# Mutating a Minibinder Against a MoaD/ThiS Family Protein

The target was a MoaD/ThiS family protein from Bacillota, a member of a group of small sulfur carriers with a ubiquitin-like fold.

Target sequence: MNITVKLYSVFRLEYDNYNSYNGEKGLKVDLDRNSTILDLLRMLKIDPQRVSLVRVNERIVKDYNSILSSGDTIELFPFFGGG

Its binding site spanned a helical patch bearing V10, R12, L13 and E14, a strand surface bearing S52, L53, R55, F77 and P78, and nearby loops, including the tail around F80 and G81.

The starting design was a helical minibinder of 87 residues: SELFEGLTDKQLERVYDLMDRIFFEPLAIVILRRSGSAKGYSLEELKAMSIDELYKLMSPEDRRIFMQIVEKEGPKVMKVALQEVRQ

This is the structural model for those sequences.
């Protein structure tokens, strides 16, 4: 299934360092059916502890075991540590 | 998760814009001037650049130092940015 991923802040800088990145269009990512947010992070090699917020289709999703659907837009916002 | 509770989309954007302005851009300029990686630019020119432009001027070593400091100091600055946006 195909999804779109938008990387924010330092996630964007780190990715653009090695690959061209267009923030307006995001990344097209191909995942297996029934893939979760956590599976996406694994594929992107993003440590879940570095993620502050995930939005799926402009709605905040806190459960990283949530299953993604084809055509979803996923926004990843970095975490800068605890309190 | 609770960190961003109650923020509008515009407030969320402002938190990350504020992080760029108060932390990432000043930090990038300090690193670039100490390393000499951007010696062809004046301070005024660097201050007019976005974090994306500044980051592209950084050597790989500059970027490692940048990310180390962001990881270490970022939590405190994020709290300040959130307090500012919520006011």
């Amino acid at each position: 299934m195909n999804i779109t991923v938008k990387l924010y802040s330092v996630f964007r800088l780190e990715y653009d360092n090695y690959n061209s990145y267009n923030g307006e269009k995001g990344l097209k990512v191909d995942l297996d059916r029934n893939s979760t947010i956590l599976d996406l992070l694994r594929m992107l090699k993003i440590d879940p502890q570095r993620v502050s917020l995930v939005r799926v289709n402009e709605r905040i999703v806190k459960d990283y075991n949530s299953i993604l659907s084809s055509g979803d837009t996923i926004e990843l916002f970095p975490f800068f540590g605890g309190g | 998760s609770e960190l961003f509770e109650g923020l509008t989309d515009k407030q969320l954007e402002r938190v990350y814009d504020l992080m760029d302005r108060i932390f990432f851009e000043p930090l990038a300029i300090v690193i670039l001037r100490r390393s000499g990686s951007a010696k062809g630019y004046s301070l005024e020119e660097l201050k007019a650049m976005s974090i994306d432009e500044l980051y592209k001027l950084m050597s790989p070593e500059d970027r490692r130092i940048f990310m180390q400091i962001v990881e270490k100091e970022g939590p405190k600055v994020m709290k300040v940015a959130l307090q500012e946006v919520r006011q």

Each candidate was made from the best design so far, called the reference, and compared with it. All structures and binding outcomes were computed by a predictive model rather than measured.

## 1. E5D

Once E5D was made, the predicted interaction with the target stayed about as it was. Binder position 5 lay in a loop, where neither glutamate nor the shorter aspartate kept up a contact with the target. The mutation preserved the negative charge and had no pairing to disturb. The starting design remained the reference.

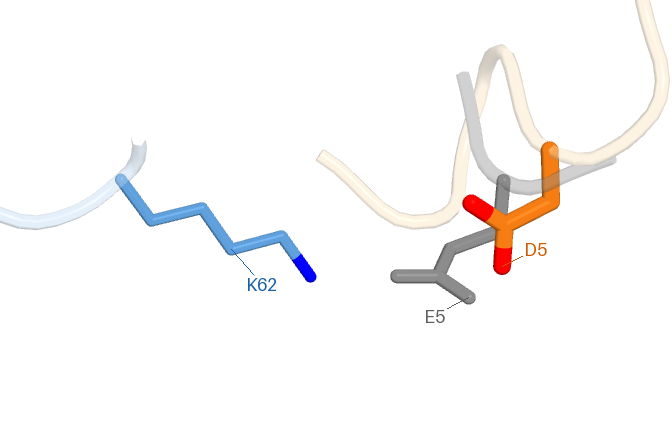
Binder mutation E5D is shown with target K62, with the old side chain in gray, the new one in orange and the target in blue. Dashes in these pictures mark polar contacts in a single prediction; the text follows the consensus of the predictions, so the two can differ.

## 2. Y16I+Y41F

The binding prediction for Y16I+Y41F was a large loss. Binder Y16, in helix 1, had rested against target S9, F77, P78 and F80 and hydrogen-bonded to the backbone of P78, whereas binder loop residue Y41 had no lasting contact. The candidate could not be placed reliably on the target and was discarded. Isoleucine lacks both the ring and the hydroxyl of tyrosine, making Y16I the likelier cause, although the two mutations were not separated.

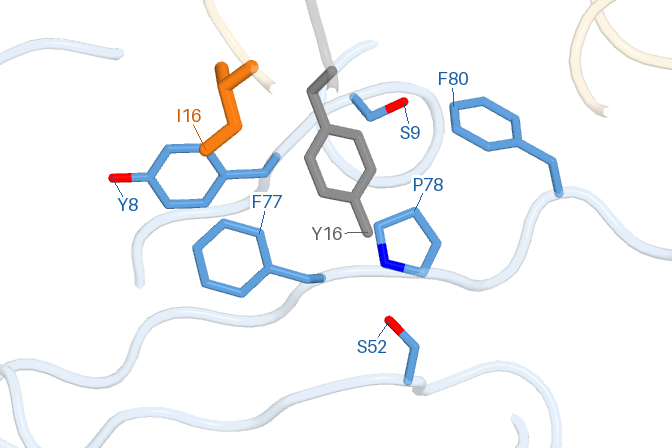
Binder mutation Y16I is shown with target Y8, S9, S52, F77, P78 and F80.

## 3. F4L

The binder was changed by F4L, with no net effect on predicted binding. Binder F4, in a loop, had touched target S52 and L53, and leucine kept only the contact with L53. A smaller hydrophobic side chain apparently covered this strand surface well enough, but it offered no advantage, and F4 was retained.

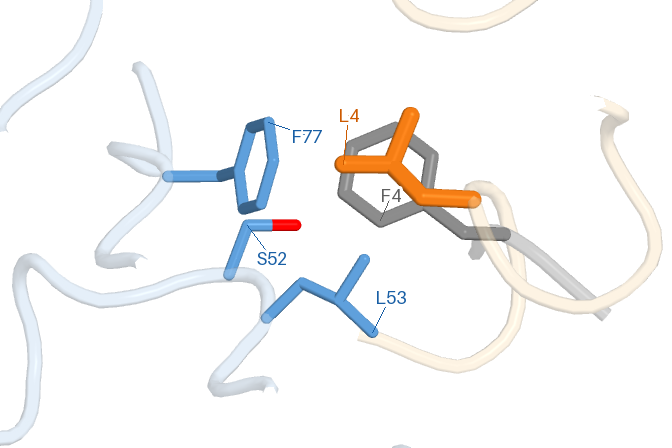
Binder mutation F4L appears with target S52, L53 and F77.

## 4. F24Y

As a result of F24Y, predicted affinity fell sharply. Binder F24, in helix 1, had lain against the hydrophobic target residues V10 and F80. With tyrosine, the model found no dependable arrangement of the complex. The only addition was a hydroxyl, which may have been costly to bury in such nonpolar surroundings. The mutation was dropped.

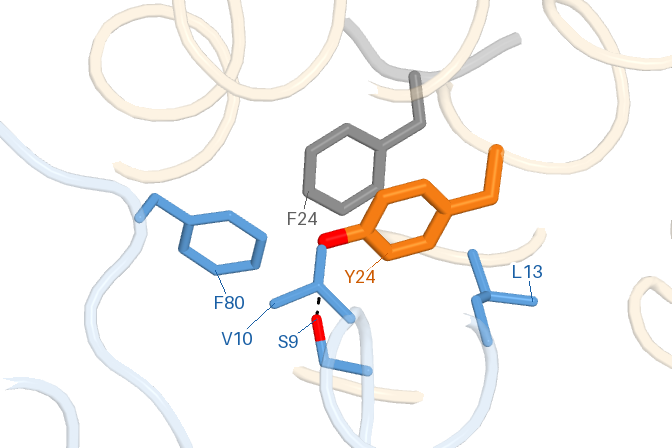
Binder mutation F24Y is drawn with target S9, V10, L13 and F80.

## 5. R63D

Once R63D was made, the modelled interaction was severely undermined. Binder R63 had reached from helix 4 to form a hydrogen bond with target N17. Aspartate is much shorter, oppositely charged and unable to donate a side-chain hydrogen bond, so it plausibly lost this link, though the candidate's placement was too uncertain to confirm that. R63 was kept.

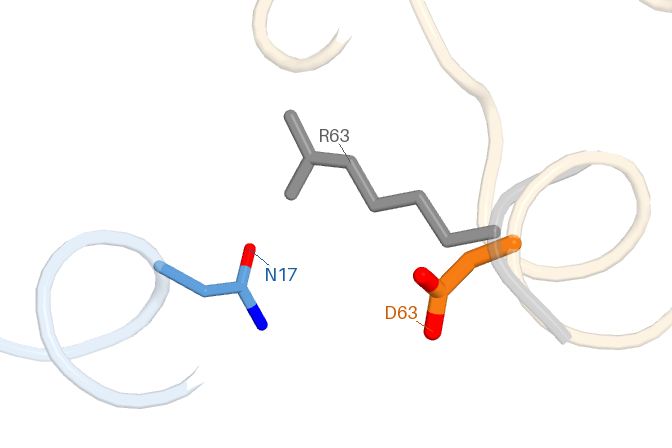
Binder mutation R63D, laid onto the earlier design's pose, is shown with target N17.

## 6. D52F

The computed verdict on D52F was a loss of binding. Binder D52, in helix 3, had formed a salt bridge with target R12 while sitting near the like charge of target D16. Phenylalanine only grazed target R12 and L13. Giving up the salt bridge seemingly cost more than any relief from repulsion, and the reference stood.

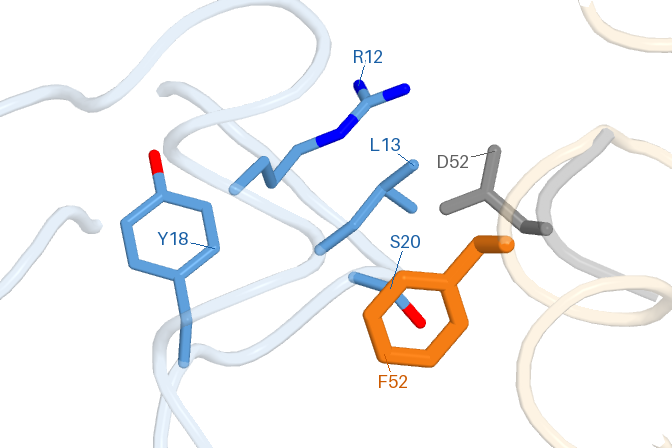
Binder mutation D52F appears with target R12, L13, Y18 and S20.

## 7. Y55V

The binder was changed by Y55V, and a major impairment of predicted binding followed. Binder Y55, in helix 3, had leaned on L13 of the target's helical patch. The valine candidate yielded no trustworthy bound structure and was set aside. A short side chain probably could not span the distance that the tyrosine ring had covered.

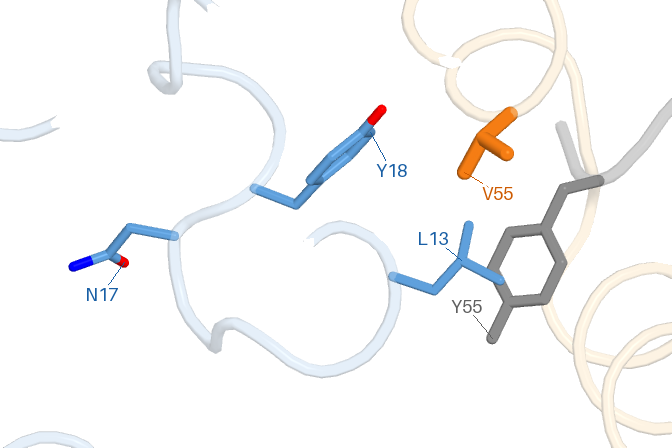
Binder mutation Y55V is drawn with target L13, N17 and Y18.

## 8. P75V

As a result of P75V, predicted affinity was essentially neither gained nor lost. Binder P75, in helix 4, had met F80 and G81 in the target's tail, while valine met G81 alone. Binder M19, V70 and M78 also bordered target F80 in the reference, which may explain why the proline's contribution was dispensable. P75 stayed.

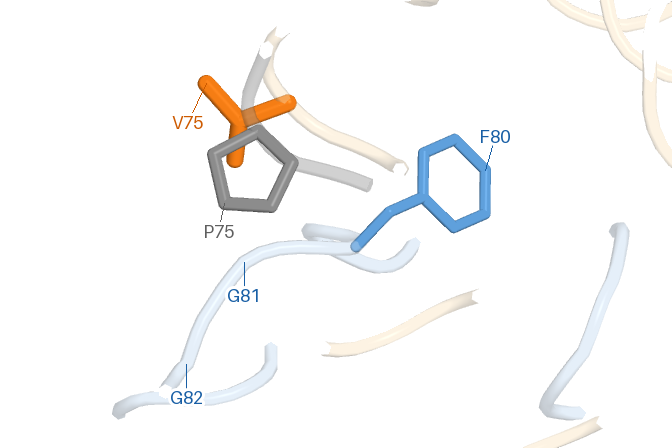
Binder mutation P75V is shown with target F80, G81 and G82.

## 9. Y55G

Once Y55G was made, the predicted interaction was greatly weakened. Glycine removed the binder side chain that had covered target L13, and the model could not settle on a binding mode. Glycine may also have loosened helix 3, but the simplest reading of both the valine and glycine results was that this position needed a large side chain. Y55 was retained.

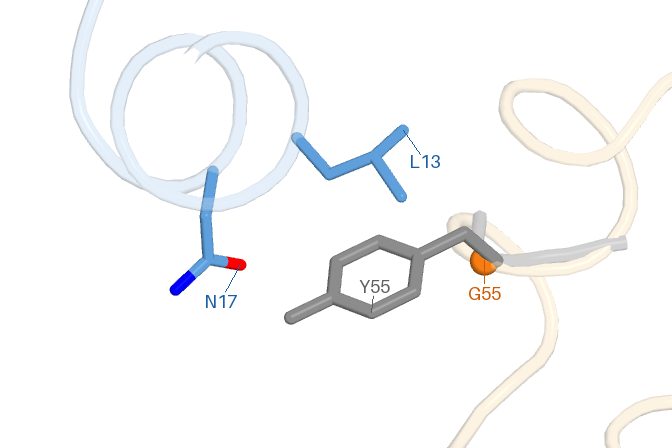
Binder mutation Y55G, laid onto the earlier design's pose, appears with target L13 and N17.

## 10. L12I

The binding prediction for L12I was a gain. At binder position 12, in helix 1, isoleucine sat against target L53 and F77 just as leucine had. The differences appeared next door: binder D9 now packed against target R55, and binder E13 gained a salbridge to the same arginine. Moving the side chain's branch point may have let the helix seat more favorably on the strands. This candidate became the reference.

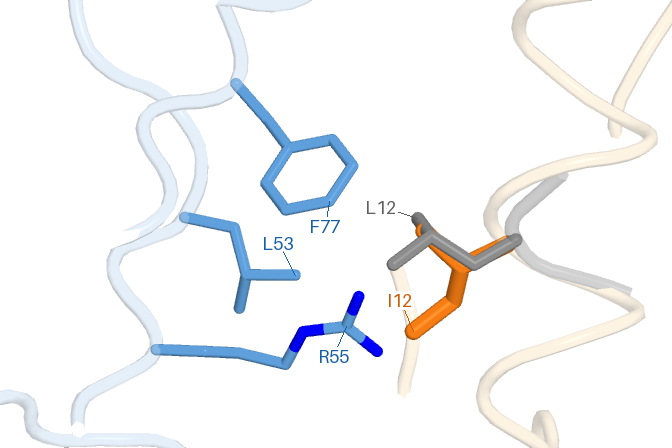
Binder mutation L12I is drawn with target L53, R55 and F77.

## 11. I51F+R63Q

The binder was changed by I51F+R63Q, and predicted binding was badly impaired. Binder I51, in helix 3, had touched target L13, and binder R63 had hydrogen-bonded to target N17. No credible complex emerged for the candidate. The bulkier phenylalanine might have crowded the helical patch, or glutamine might have lacked arginine's reach, but their effects could not be told apart. Neither was carried forward.

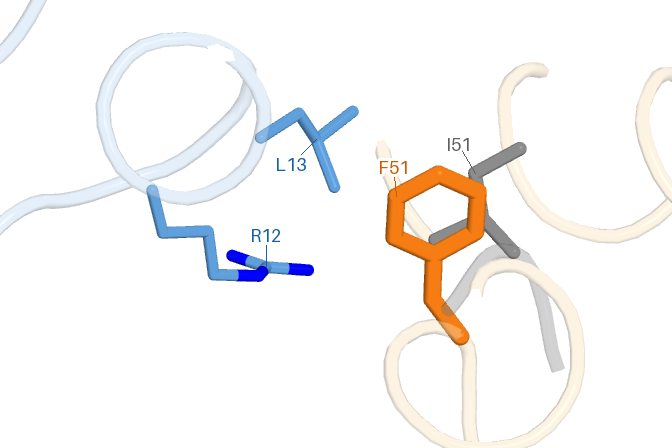
Binder mutation I51F is shown with target R12 and L13.

## 12. D9N

As a result of D9N, predicted affinity rose. Binder D9, in helix 1, had formed a salt bridge with target R55. Asparagine still lay against that arginine, now hydrogen-bonding to it, and added a hydrogen bond to the backbone of target E58. An amide can both donate and accept hydrogen bonds, which apparently served this spot better than a negative charge. D9N joined L12I in the reference.

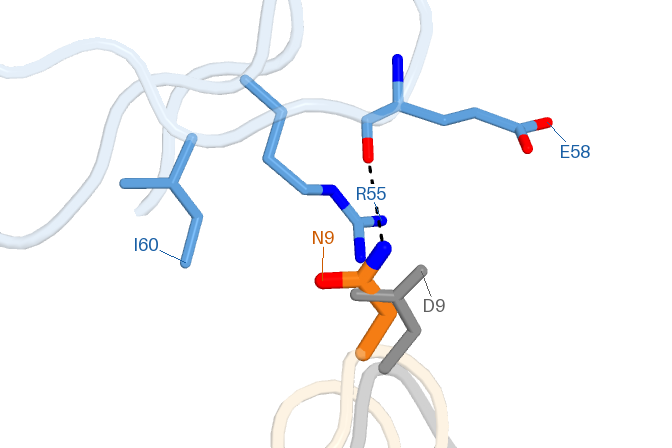
Binder mutation D9N appears with target R55, E58 and I60.

## 13. Y16L

Once Y16L was made, the computed interaction was deeply undermined. The binder's leucine touched target Y8 and F77, but gave up tyrosine's contacts with target S9, P78 and F80, including the backbone hydrogen bond. A new contact between binder E71 and target G81 did not compensate. This single mutation isolated the importance of binder Y16 and suggested that hydrophobicity alone could not replace its ring and hydroxyl. It was rejected.

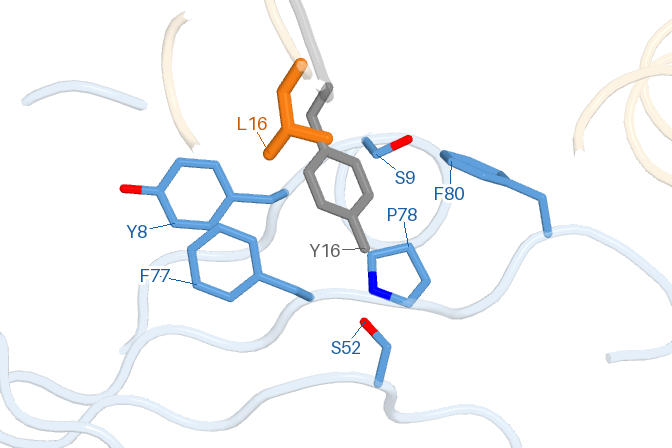
Binder mutation Y16L is drawn with target Y8, S9, S52, F77, P78 and F80.

## 14. F24L+E71D

The computed verdict on F24L+E71D was a gain in binding. Binder L24 kept phenylalanine's contact with target F80 but not with V10. In helix 4, binder E71 had lacked a persistent contact, and D71 only brushed target G81 and G82. These contacts did not explain the gain, and neither mutation could be credited alone. Leucine's acceptance was at least consistent with a nonpolar preference at position 24. Both mutations entered the reference.

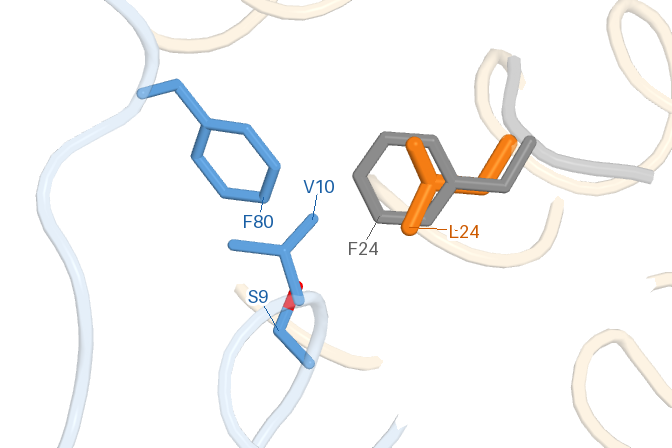
Binder mutation F24L is shown with target S9, V10 and F80.

## 15. N9Y

The binder was changed by N9Y, and weaker predicted binding followed. Tyrosine lay against target R55 and I60 and hydrogen-bonded to the backbone of I60. However, asparagine's hydrogen bonds to target R55 and E58 disappeared, as did the salt bridge from binder E13 to target R55. The large ring probably upset the polar network around this arginine, and N9 was kept.

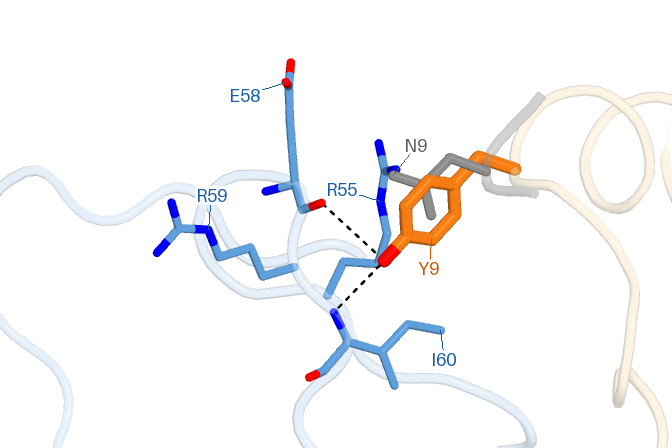
Binder mutation N9Y appears with target R55, E58, R59 and I60.

## 16. Y16L+M67N

As a result of Y16L+M67N, much of the predicted affinity was lost. Binder L16 touched target Y8, F77 and F80 but lacked tyrosine's hydrogen bonds to target S52 and the P78 backbone. In helix 4, binder M67 had rested on target V10 and E14, whereas the shorter, polar asparagine held no regular contact.

Binder F66 also parted from target L13, and binder V70 from target F80, although binder D71 settled against target G81. Because Y16L had already been very damaging alone, the cost of M67N remained uncertain. Both were discarded.

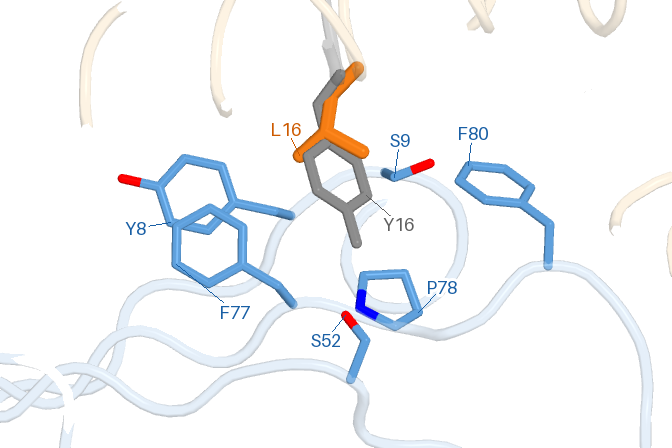
Binder mutation Y16L is shown with target Y8, S9, S52, F77, P78 and F80.

## 17. P75Y

Once P75Y was made, the modelled interaction held at about the reference level. Proline had touched target F80 and G81, while tyrosine touched target F79, G81 and G82. New backbone-to-backbone hydrogen bonds linked binder G74 and Y75 to target G81, and binder D71 to target G82.

In exchange, binder L3 left target F79, binder L24 left target F80, and binder Y16 lost its hydrogen bond to target S52. The gains and losses appeared to cancel, and the reference was unchanged.

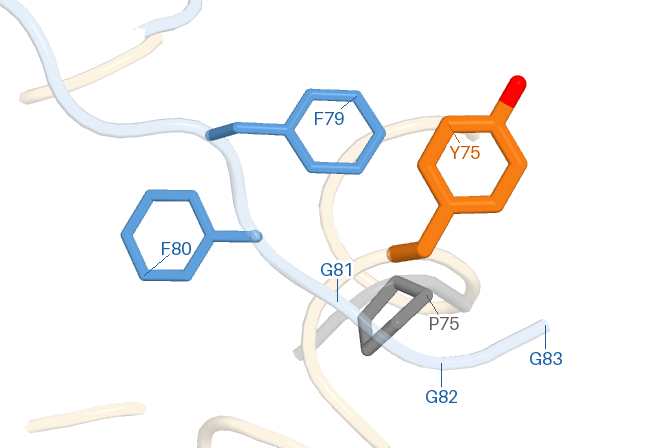
Binder mutation P75Y is drawn with target F79, F80, G81, G82 and G83.

## 18. Y16V+D52E

The binding prediction for Y16V+D52E was a heavy loss. Binder V16 reached only target F77, forfeiting the rest of tyrosine's packing and its hydrogen bonds. Binder E52 preserved aspartate's contact and salt bridge with target R12, and binder E13 no longer sat near the like charge of target E75. The contacts thus pointed to Y16V as the probable cause, though D52E was never tested alone. Neither was adopted.

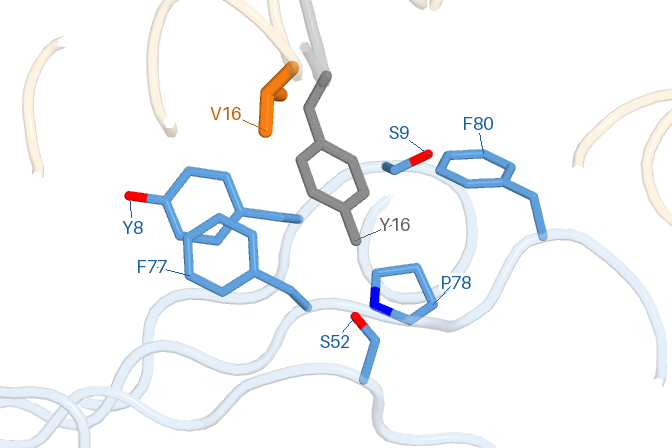
Binder mutation Y16V appears with target Y8, S9, S52, F77, P78 and F80.

## 19. N9E+K56E

The binder was changed by N9E+K56E, and a steep decline in predicted binding followed. Binder E9 touched target R55 and I60 and formed a salt bridge with R55, but lacked asparagine's hydrogen bond to the target E58 backbone. Binder Y16 also lost its bond to target S52.

Binder position 56, in helix 3, had no sustained contact before or after, yet reversing its charge could have acted at a distance. The result fitted a preference for an amide at position 9 without isolating it, and the pair was rejected.

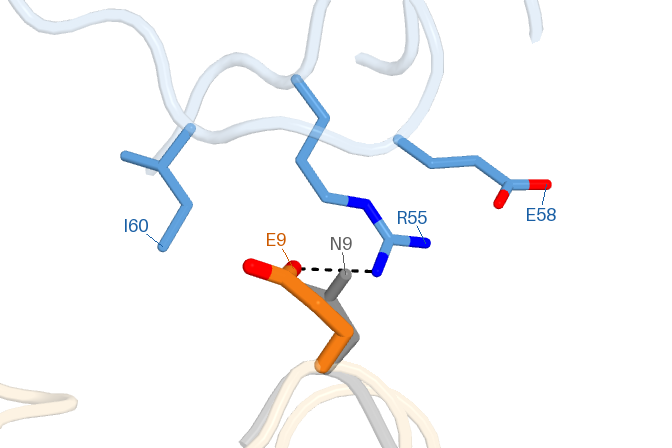
Binder mutation N9E is shown with target R55, E58 and I60.

## The resulting design

The best design carried D9N+L12I+F24L+E71D. It was predicted to bind far better than the starting design, and its interface was modelled with confidence.

Final sequence: SELFEGLTNKQIERVYDLMDRIFLEPLAIVILRRSGSAKGYSLEELKAMSIDELYKLMSPEDRRIFMQIVDKEGPKVMKVALQEVRQ

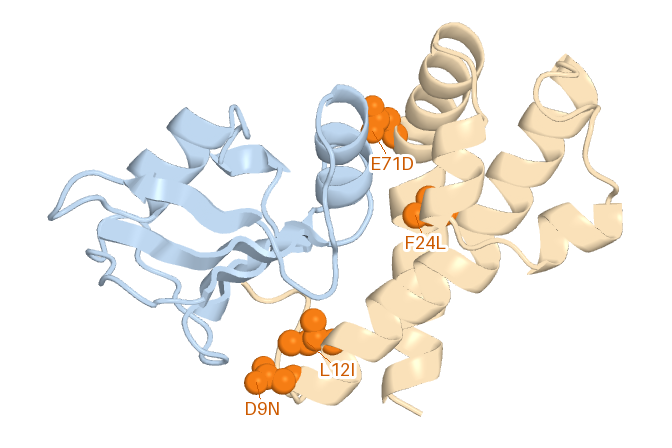
The whole final complex shows the target in pale blue and the binder in pale orange, with side chains that differ from the start as orange spheres.

## What the predictions favored

Along the target's strands, the predictions favored tyrosine at binder position 16, with its ring against target F77, P78 and F80 and hydrogen bonds to S52 and the P78 backbone. Every candidate with an aliphatic replacement fared far worse. Isoleucine was preferred to leucine at binder position 12, over target L53 and F77. Target R55 was best served by a small neutral amide at binder position 9 alongside binder E13, rather than by an acid or a bulky ring at position 9.

At the helical patch, the predictions favored a large side chain such as binder Y55 on target L13, an acid at binder position 52 facing target R12, and the long hydrogen-bond donor R63 reaching target N17. Binder I51 and M67 added hydrophobic contacts, although neither was tested separately.

Around target F80, the favored surface was nonpolar, supplied by binder M19, L24, V70 and M78. Binder positions 4, 5 and 75 tolerated the substitutions tried. The clearest changes to avoid were removing the ring at binder position 16 or 55, placing tyrosine at 24, and putting aspartate at 63.